Biochemist: The target is a histidine kinase/HSP90-like ATPase domain-containing protein from Pseudodesulfovibrio.

Target sequence: MQAIVRWVVMPRRADVAIINAGLEAWMAVERFAPIDSRRLQVCVEGVFSYCVGAIRAGGGAEDIAVTLFRIDERLRVLIQHSGPPGEWDDCLKLDGCPSIKRTSFDAMGLFIARELLHSLSCDSRYDMAAGASLRTYDLAYLPGQGSVPR

Starting minibinder: MRRRRRRDDADAIELFEEFLAYLQAKGLGTERLEERVARVIADINGYSPEKGEEFLAEARRRVRRRRRRRAA

In silico complex, binder last:
């Protein structure tokens, strides 16, 4: 699996715009439908903002890495950081979560992303360049879902 | 739920309105997706599906009203 592009940014919610601008441009060049681009951008924004929230709640400022991959017709986005786990990470692992009900924009963005993605998972993966394990959010998107014409 | 003081209906409708407007601004505001999102929002916030539908209907009215005011 070969990375197409990798962004590394500070944990600031507004900086997701940099990532999504690049994603939009790449998807347009590769002739993906605009609806697929918009859906994936919403998902990336949701998961990225969730990670920013987790890092800030831990009092840190760890950078967030976002990496785009393509495997046949499927797109994968990895969002990684060395900060603390998010409040809802265990819910992602269970894939049937949760009975815990709270209002949070970050939580809703995360679960909307899960609804739009083919899959959304989280684990810890060792990164040799970092010399550390990274919280890794794996966003798998399958273009062409729903009734939108290509 | 013994009590709903921590989140009243007005706050819930505002939340639904914000997400509906967000989806529409991103060009994702289809009836089907709005219904899926409304179910997710209702579930996360501890509302029944019926309340979620009620809040979605009101949020739709508010978003339409906002668009008419801006067009004038």

Structural biologist: Every structure and outcome here is predicted by computation, and none is measured.

Biochemist: The first mutant changes Phe19 in the binder's first helix and Leu28 in the following loop. The starting design, our reference, has no reliable placement on the target, so its residues have no known partners. Would you expect F19L with L28Y to loosen its hold?

Structural biologist: Yes, the predicted hold loosens. The mutant has no dependable placement either, so contacts cannot say why.

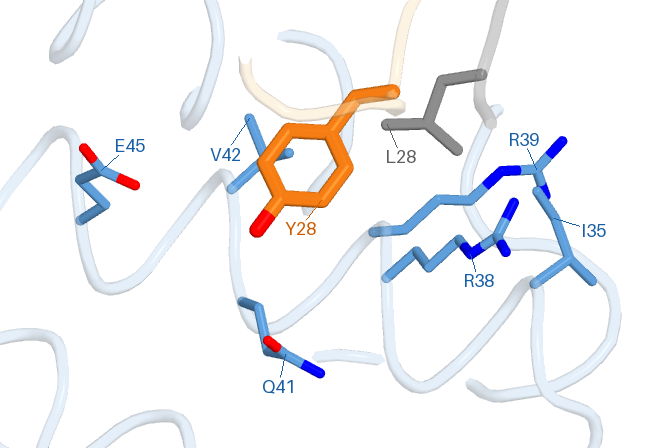
L28Y near target Ile35, Arg38, Arg39 and Val42, with the old side chain gray, the new one orange and target residues blue. Only one of the repeated predictions is pictured each time, with dashes for its possible hydrogen bonds; a bond that most other predictions lack is treated as absent in the text.

Biochemist: How would you describe the impact of Y22L, in the first helix, together with L28D?

Structural biologist: Negative, in the prediction. The binder still finds no settled position. It loses an aromatic ring and gains a charge in the loop, and either could be responsible.

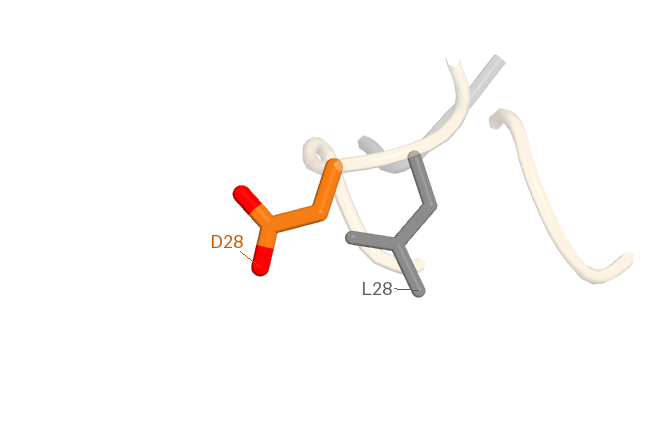
L28D, with the old binder laid onto the new pose and no target residue close enough to draw.

Biochemist: Is a mutant with L15R in the first helix and R36N in the second expected to keep, gain or lose binding?

Structural biologist: It is predicted to stay about level. Arg15 lies against target Phe105, hydrogen-bonds to its backbone and forms a salt bridge with target Asp106. Asn36 meets target Glu115 through a hydrogen bond. These pairings bring no net benefit, perhaps because exposed polar groups are already well served by water.

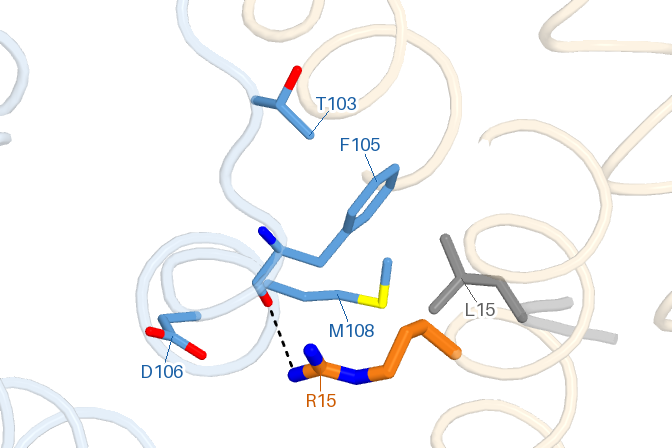
L15R beside target Thr103, Phe105, Asp106 and Met108.

Biochemist: Would you expect I41V, which trims a side chain in the second helix, to weaken the hold?

Structural biologist: No, the modelled hold is about unchanged. Val41 rests against target Met108, a reasonable hydrophobic match, but the starting design remains the reference.

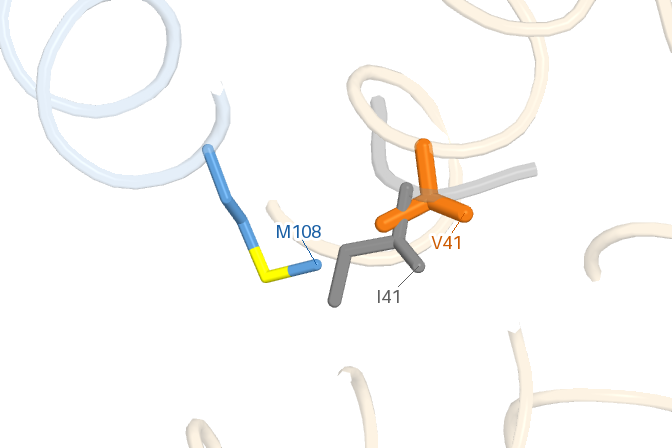
I41V beside target Met108.

Biochemist: What is the impact of putting a tyrosine on each helix, with L15Y and V40Y?

Structural biologist: Most likely negative, by the prediction. The rings may be too bulky, but with no trustworthy pose that is a guess.

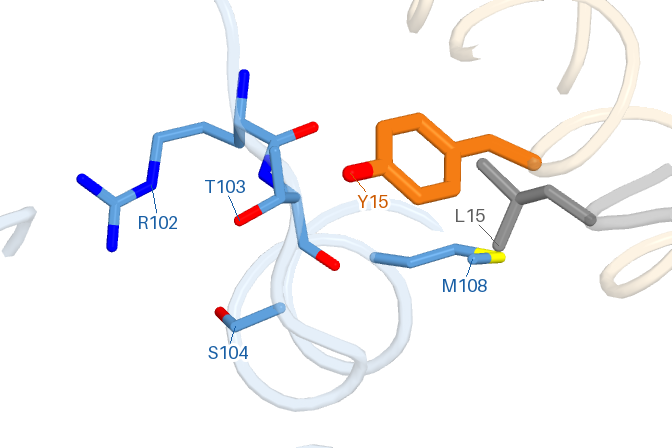
L15Y near target Arg102, Thr103, Ser104 and Met108.

Biochemist: Back in the binder's loop, does L28K alone keep, gain or lose binding?

Structural biologist: It is predicted to lose binding, and its placement stays uncertain. Tyrosine, aspartate and lysine at 28 have now all appeared in poorer mutants, suggesting that the position prefers a nonpolar aliphatic side chain. Only lysine is tested alone, however.

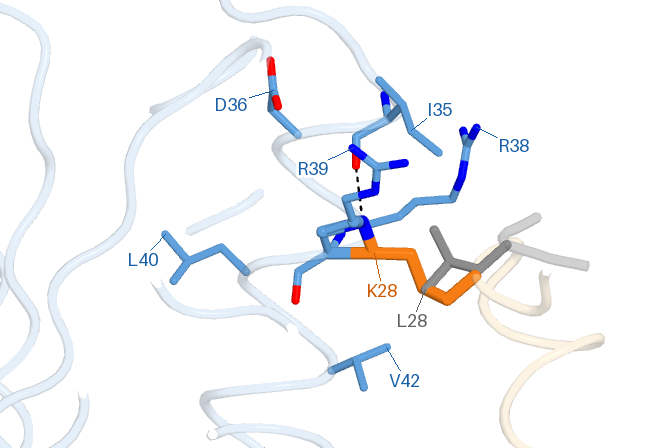
L28K near target Ile35, Arg38, Arg39 and Val42.

Biochemist: Would you expect R36F, in the second helix, to loosen the hold?

Structural biologist: Yes, it loosens in the model, and no convincing pose emerges. Since asparagine was tolerated here alongside L15R, this position may prefer a polar side chain.

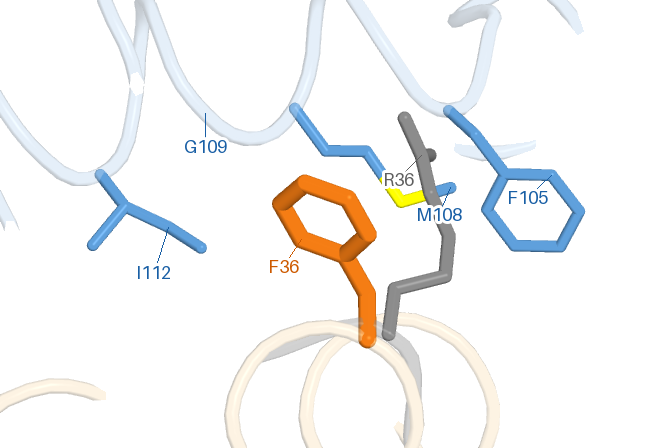
R36F near target Phe105, Met108, Gly109 and Ile112, with the old binder laid onto the new pose.

Biochemist: How would you describe the impact of L33K with I41F, both in the second helix?

Structural biologist: The computed effect is negative. One swap replaces a hydrophobic residue with a charge and the other adds bulk. With the placement unresolved, I cannot separate them.

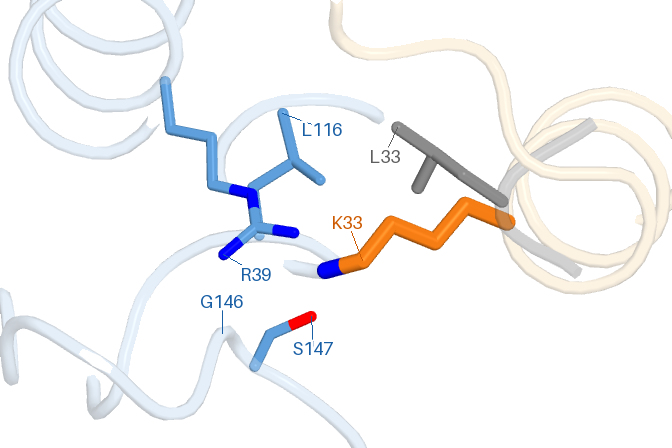
L33K near target Arg39, Leu116, Gly146 and Ser147.

Biochemist: Farther along that helix, is I44Y with N45W expected to keep, gain or lose binding?

Structural biologist: It is expected to score no better or worse for binding than the reference. The large aromatic side chains do not give the binder a definite seat.

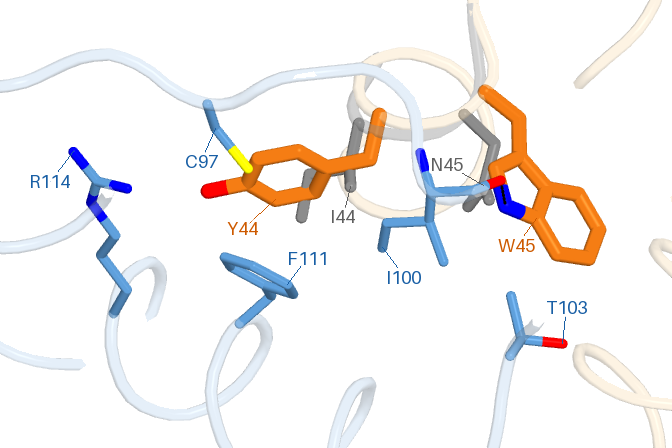
I44Y and N45W near target Cys97, Ile100, Thr103, Phe111 and Arg114, with the old binder laid onto the new pose.

Biochemist: Would the neighboring swaps R36K and V37I loosen the hold?

Structural biologist: No, the predicted hold is much the same, and the pose is still doubtful. Keeping a positive charge at 36 and a branched hydrocarbon at 37 probably changes the surface little.

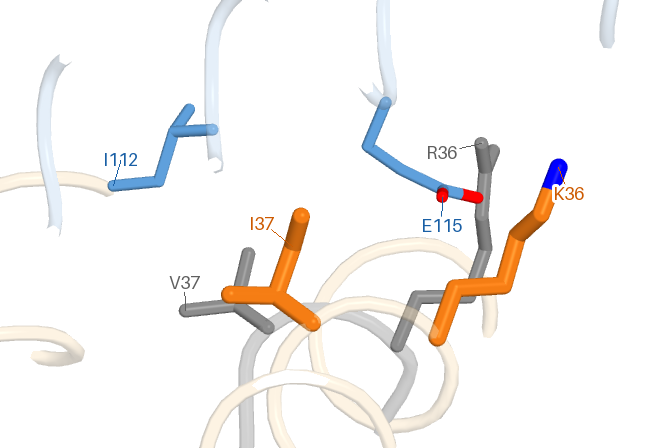
R36K and V37I near target Ile112 and Glu115.

Biochemist: What impact does F19L have by itself?

Structural biologist: A negligible one, as predicted, with no firm placement. That points toward L28Y as the liability in the first mutant, although the two swaps could influence each other.

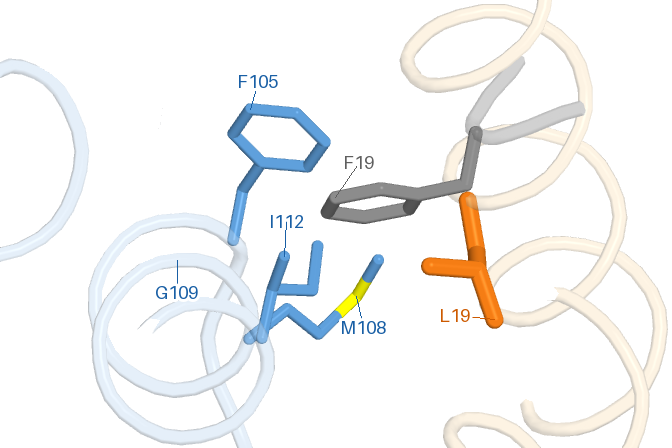
F19L near target Phe105, Met108, Gly109 and Ile112.

Biochemist: Binder Ile44, in the second helix, has no established partner. Does I44V keep, gain or lose binding?

Structural biologist: It is predicted to gain binding, and becomes the reference. The binder now has a credible pose. Val44 nestles against target Cys97, Met108 and Phe111, while its backbone hydrogen-bonds to the backbone of Ile100 in a target loop. I infer that the shorter side chain fits this hydrophobic spot and lets the backbones approach, which isoleucine or tyrosine may hinder.

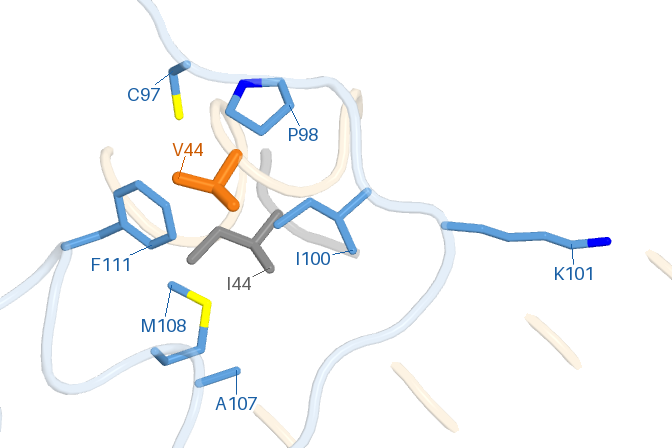
I44V beside target Cys97, Ile100, Met108 and Phe111.

Biochemist: In this reference, binder Leu33 only grazes target Leu116. Would you expect L33K to loosen the hold?

Structural biologist: Yes, the predicted hold loosens greatly, and the reliable pose is lost. So light a contact hardly explains that. Leucine may also support the binder's own fold, or a charge may be unwelcome beside target Leu116. The earlier mutant containing L33K also fared worse.

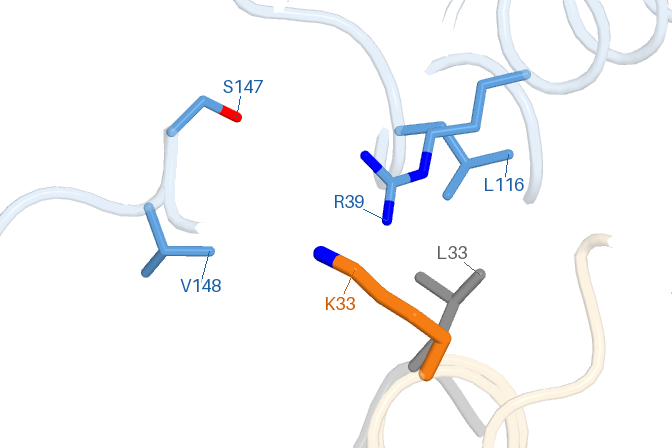
L33K near target Arg39, Leu116, Ser147 and Val148.

Biochemist: Binder Asp11, in the first helix, brushes target Arg102, and binder Leu28 lies against target Ile35, Arg38, Arg39 and Val42. How would you describe the impact of D11I with L28V?

Structural biologist: Negligible in the prediction, so neither is kept. Ile11 has no lasting partner, and Val28 retains the loop's contacts except target Ile35. Binder Tyr22 and Leu23 gain target Ile112, and the hydrogen bond to target Arg38 passes from the backbone of binder Gly27 to that of Lys26. Meanwhile, binder Phe19 leaves target Phe105, and binder Arg36 loses its hydrogen bond to the backbone of target Glu115. The gains and losses may cancel.

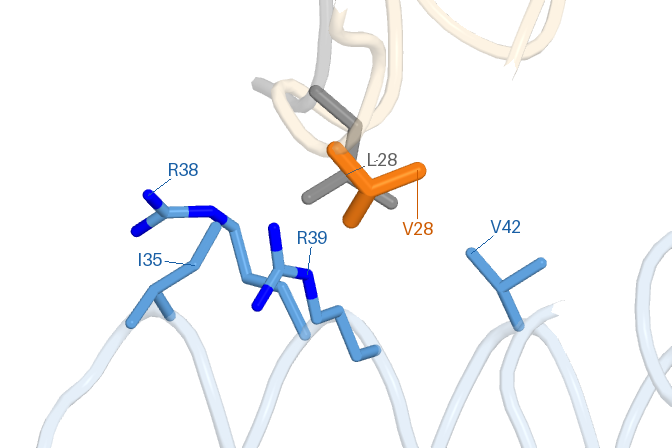
L28V beside target Ile35, Arg38, Arg39 and Val42.

Biochemist: In the reference, binder Phe19 rests on target Phe105, and Leu28 has the partners just described. Does F19M with L28V keep, gain or lose binding?

Structural biologist: A large gain is predicted, and this becomes the reference. The pose shifts, with Met19 against target Met108 and Val28 against target Arg38, Arg39 and Val42. Binder Leu15, Leu23 and Leu33 now engage target Phe105, Ile112 and Leu116, respectively. Binder Tyr22 leaves target Phe105, and the hydrogen bonds from binder Gly27 to target Arg38 and binder Arg36 to target Glu115 disappear.

Flexible methionine may let the hydrophobic faces settle together better than a rigid ring does. L28V brought no gain alongside D11I, which hints that Met19 matters, but neither swap is tested alone.

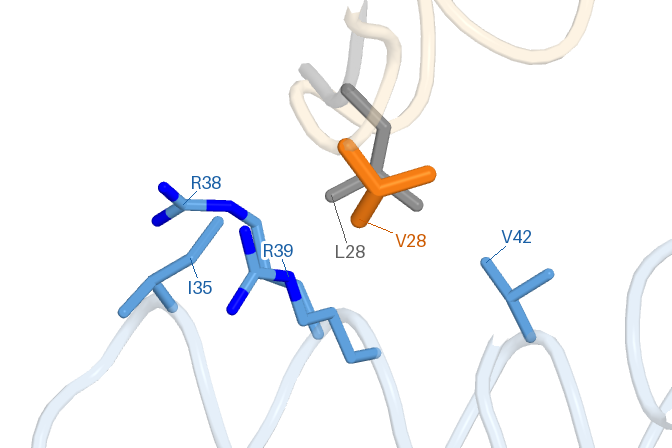
L28V with target Ile35, Arg38, Arg39 and Val42.

Biochemist: Binder Arg5, in the N-terminal tail, has no consistent target contact. Binder Lys26, late in the first helix, lies along target Val42 and forms a salt bridge with target Glu45. Would R5G with K26A loosen the hold?

Structural biologist: Yes, the modelled hold weakens, so both are dropped. Gly5 stays clear of the target, while Ala26 only skims target Arg38 and Val42. Losing lysine's long hydrocarbon stem and its salt bridge is the likelier cause, though R5G could contribute.

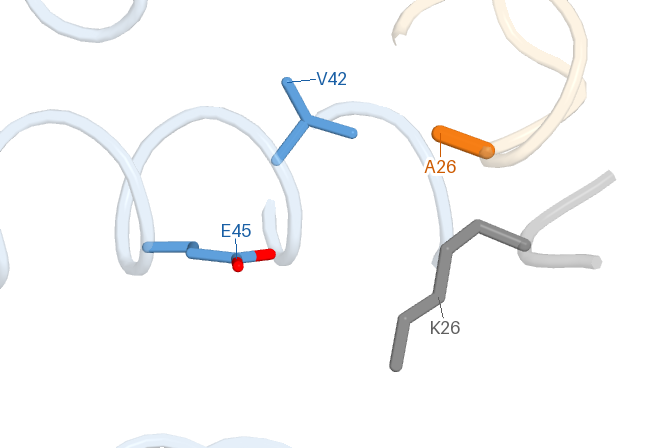
K26A beside target Val42 and Glu45.

Biochemist: On the second helix, binder Val40 touches target Phe111, and binder Asn45 touches target Phe105. What is the impact of V40D with N45Q?

Structural biologist: Positive, according to the prediction, and both join the reference. Asp40 keeps the contact with target Phe111 and adds a salt bridge to target Arg114, despite the like charge of target Glu115 nearby. Gln45 lies against target Thr103. Binder Glu18 and Tyr22 pick up target Phe105, and binder Val37 picks up target Phe111. The charge pairing and the fuller cover of those rings could both help, so neither swap gets sole credit.

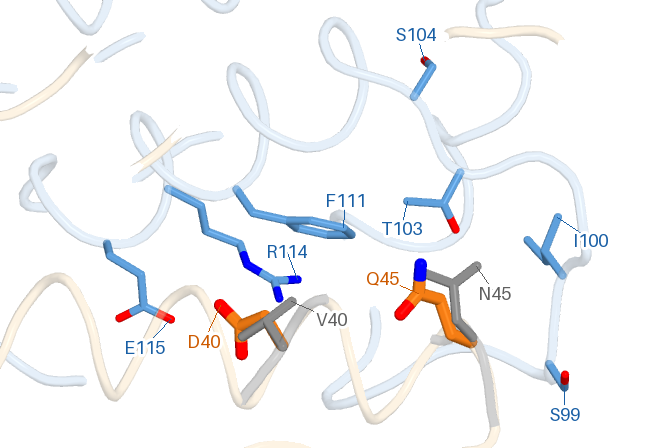
V40D and N45Q near target Thr103, Phe111, Arg114 and Glu115.

Biochemist: Binder Glu18, in the first helix, now leans on target Phe105. Is E18Q expected to keep, gain or lose binding?

Structural biologist: It is expected to keep it, and the reference stands. Gln18 makes the same contact, and binder Gln45 adds a hydrogen bond to the backbone of target Lys101 without evident benefit. The stem that glutamate and glutamine share probably matters more here than the charge.

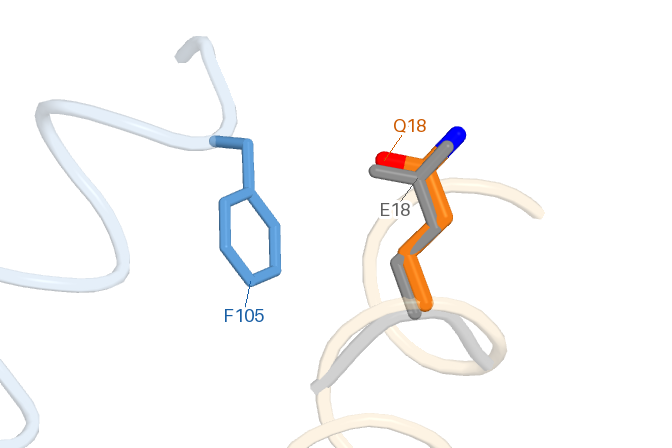
E18Q beside target Phe105.

Biochemist: Binder Ala25, in the first helix, has no regular target partner, while its neighbor Lys26 still meets target Val42 and Glu45. Would you expect A25D with K26R to loosen the hold?

Structural biologist: No, the predicted hold is essentially unchanged, and the swaps are not adopted. Asp25 makes no persistent contact, and Arg26 preserves both the packing and the salt bridge. Taken with the alanine mutant, this suggests that either long, positive side chain will serve.

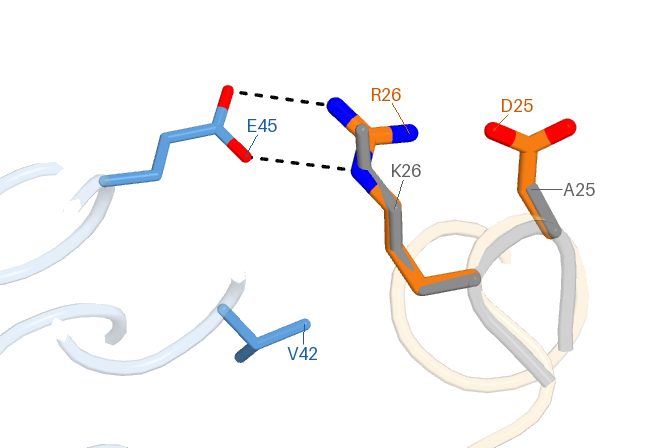
A25D and K26R near target Val42 and Glu45.

Biochemist: Which design comes out best overall?

Structural biologist: The one carrying F19M, L28V, V40D, I44V and N45Q. Its predicted binding is far better than the starting design's, and its interface is modelled with confidence.

Final sequence: MRRRRRRDDADAIELFEEMLAYLQAKGVGTERLEERVARDIADVQGYSPEKGEEFLAEARRRVRRRRRRRAA

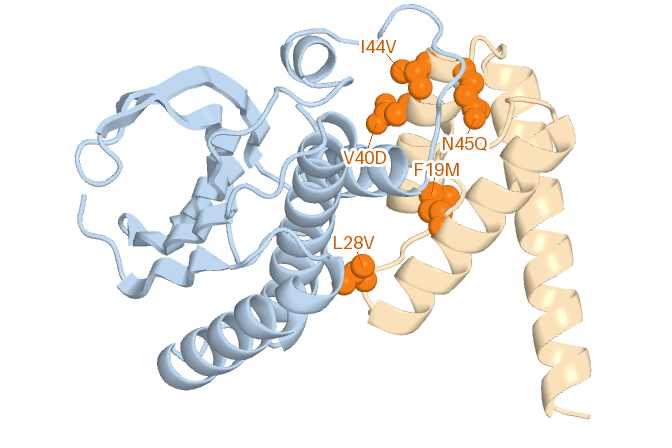
The whole final complex, with the target pale blue, the binder pale orange and side chains that differ from the start as orange spheres.

Biochemist: What does this target want from a binder?

Structural biologist: The predictions favor a pair of helices covering the hydrophobic patch formed by target Phe105, Met108, Phe111, Ile112 and Leu116. On the binder's first helix, Leu15 and Met19 meet target Met108, Leu23 meets Ile112, and Tyr22 spans Phe105, Ile112 and Val42 while hydrogen-bonding to Glu45. On the second, binder Leu33, Val37 and Ile41 continue the nonpolar face. Position 44 favors a compact valine, which ends up against target Trp88, Cys97 and Phe111 and pairs its backbone with Ile100. In the binder's loop, a small aliphatic residue at 28 suits target Val42 and the adjacent Arg38 and Arg39.

Around that patch, the predictions favor complementary charges: binder lysine or arginine at 26 for target Glu45, binder Arg36 for target Glu115, and binder Asp40 for target Arg114. Binder Gln45 rests on target Thr103, and either glutamate or glutamine at 18 serves target Phe105.

They argue against lysine at binder positions 28 and 33 and phenylalanine at 36. Less firmly, since other swaps came along, they disfavor tyrosine or aspartate at 28 and alanine at 26. No mutant that adds an aromatic ring improves predicted binding, so the fit of modest side chains appears to count for more than bulk.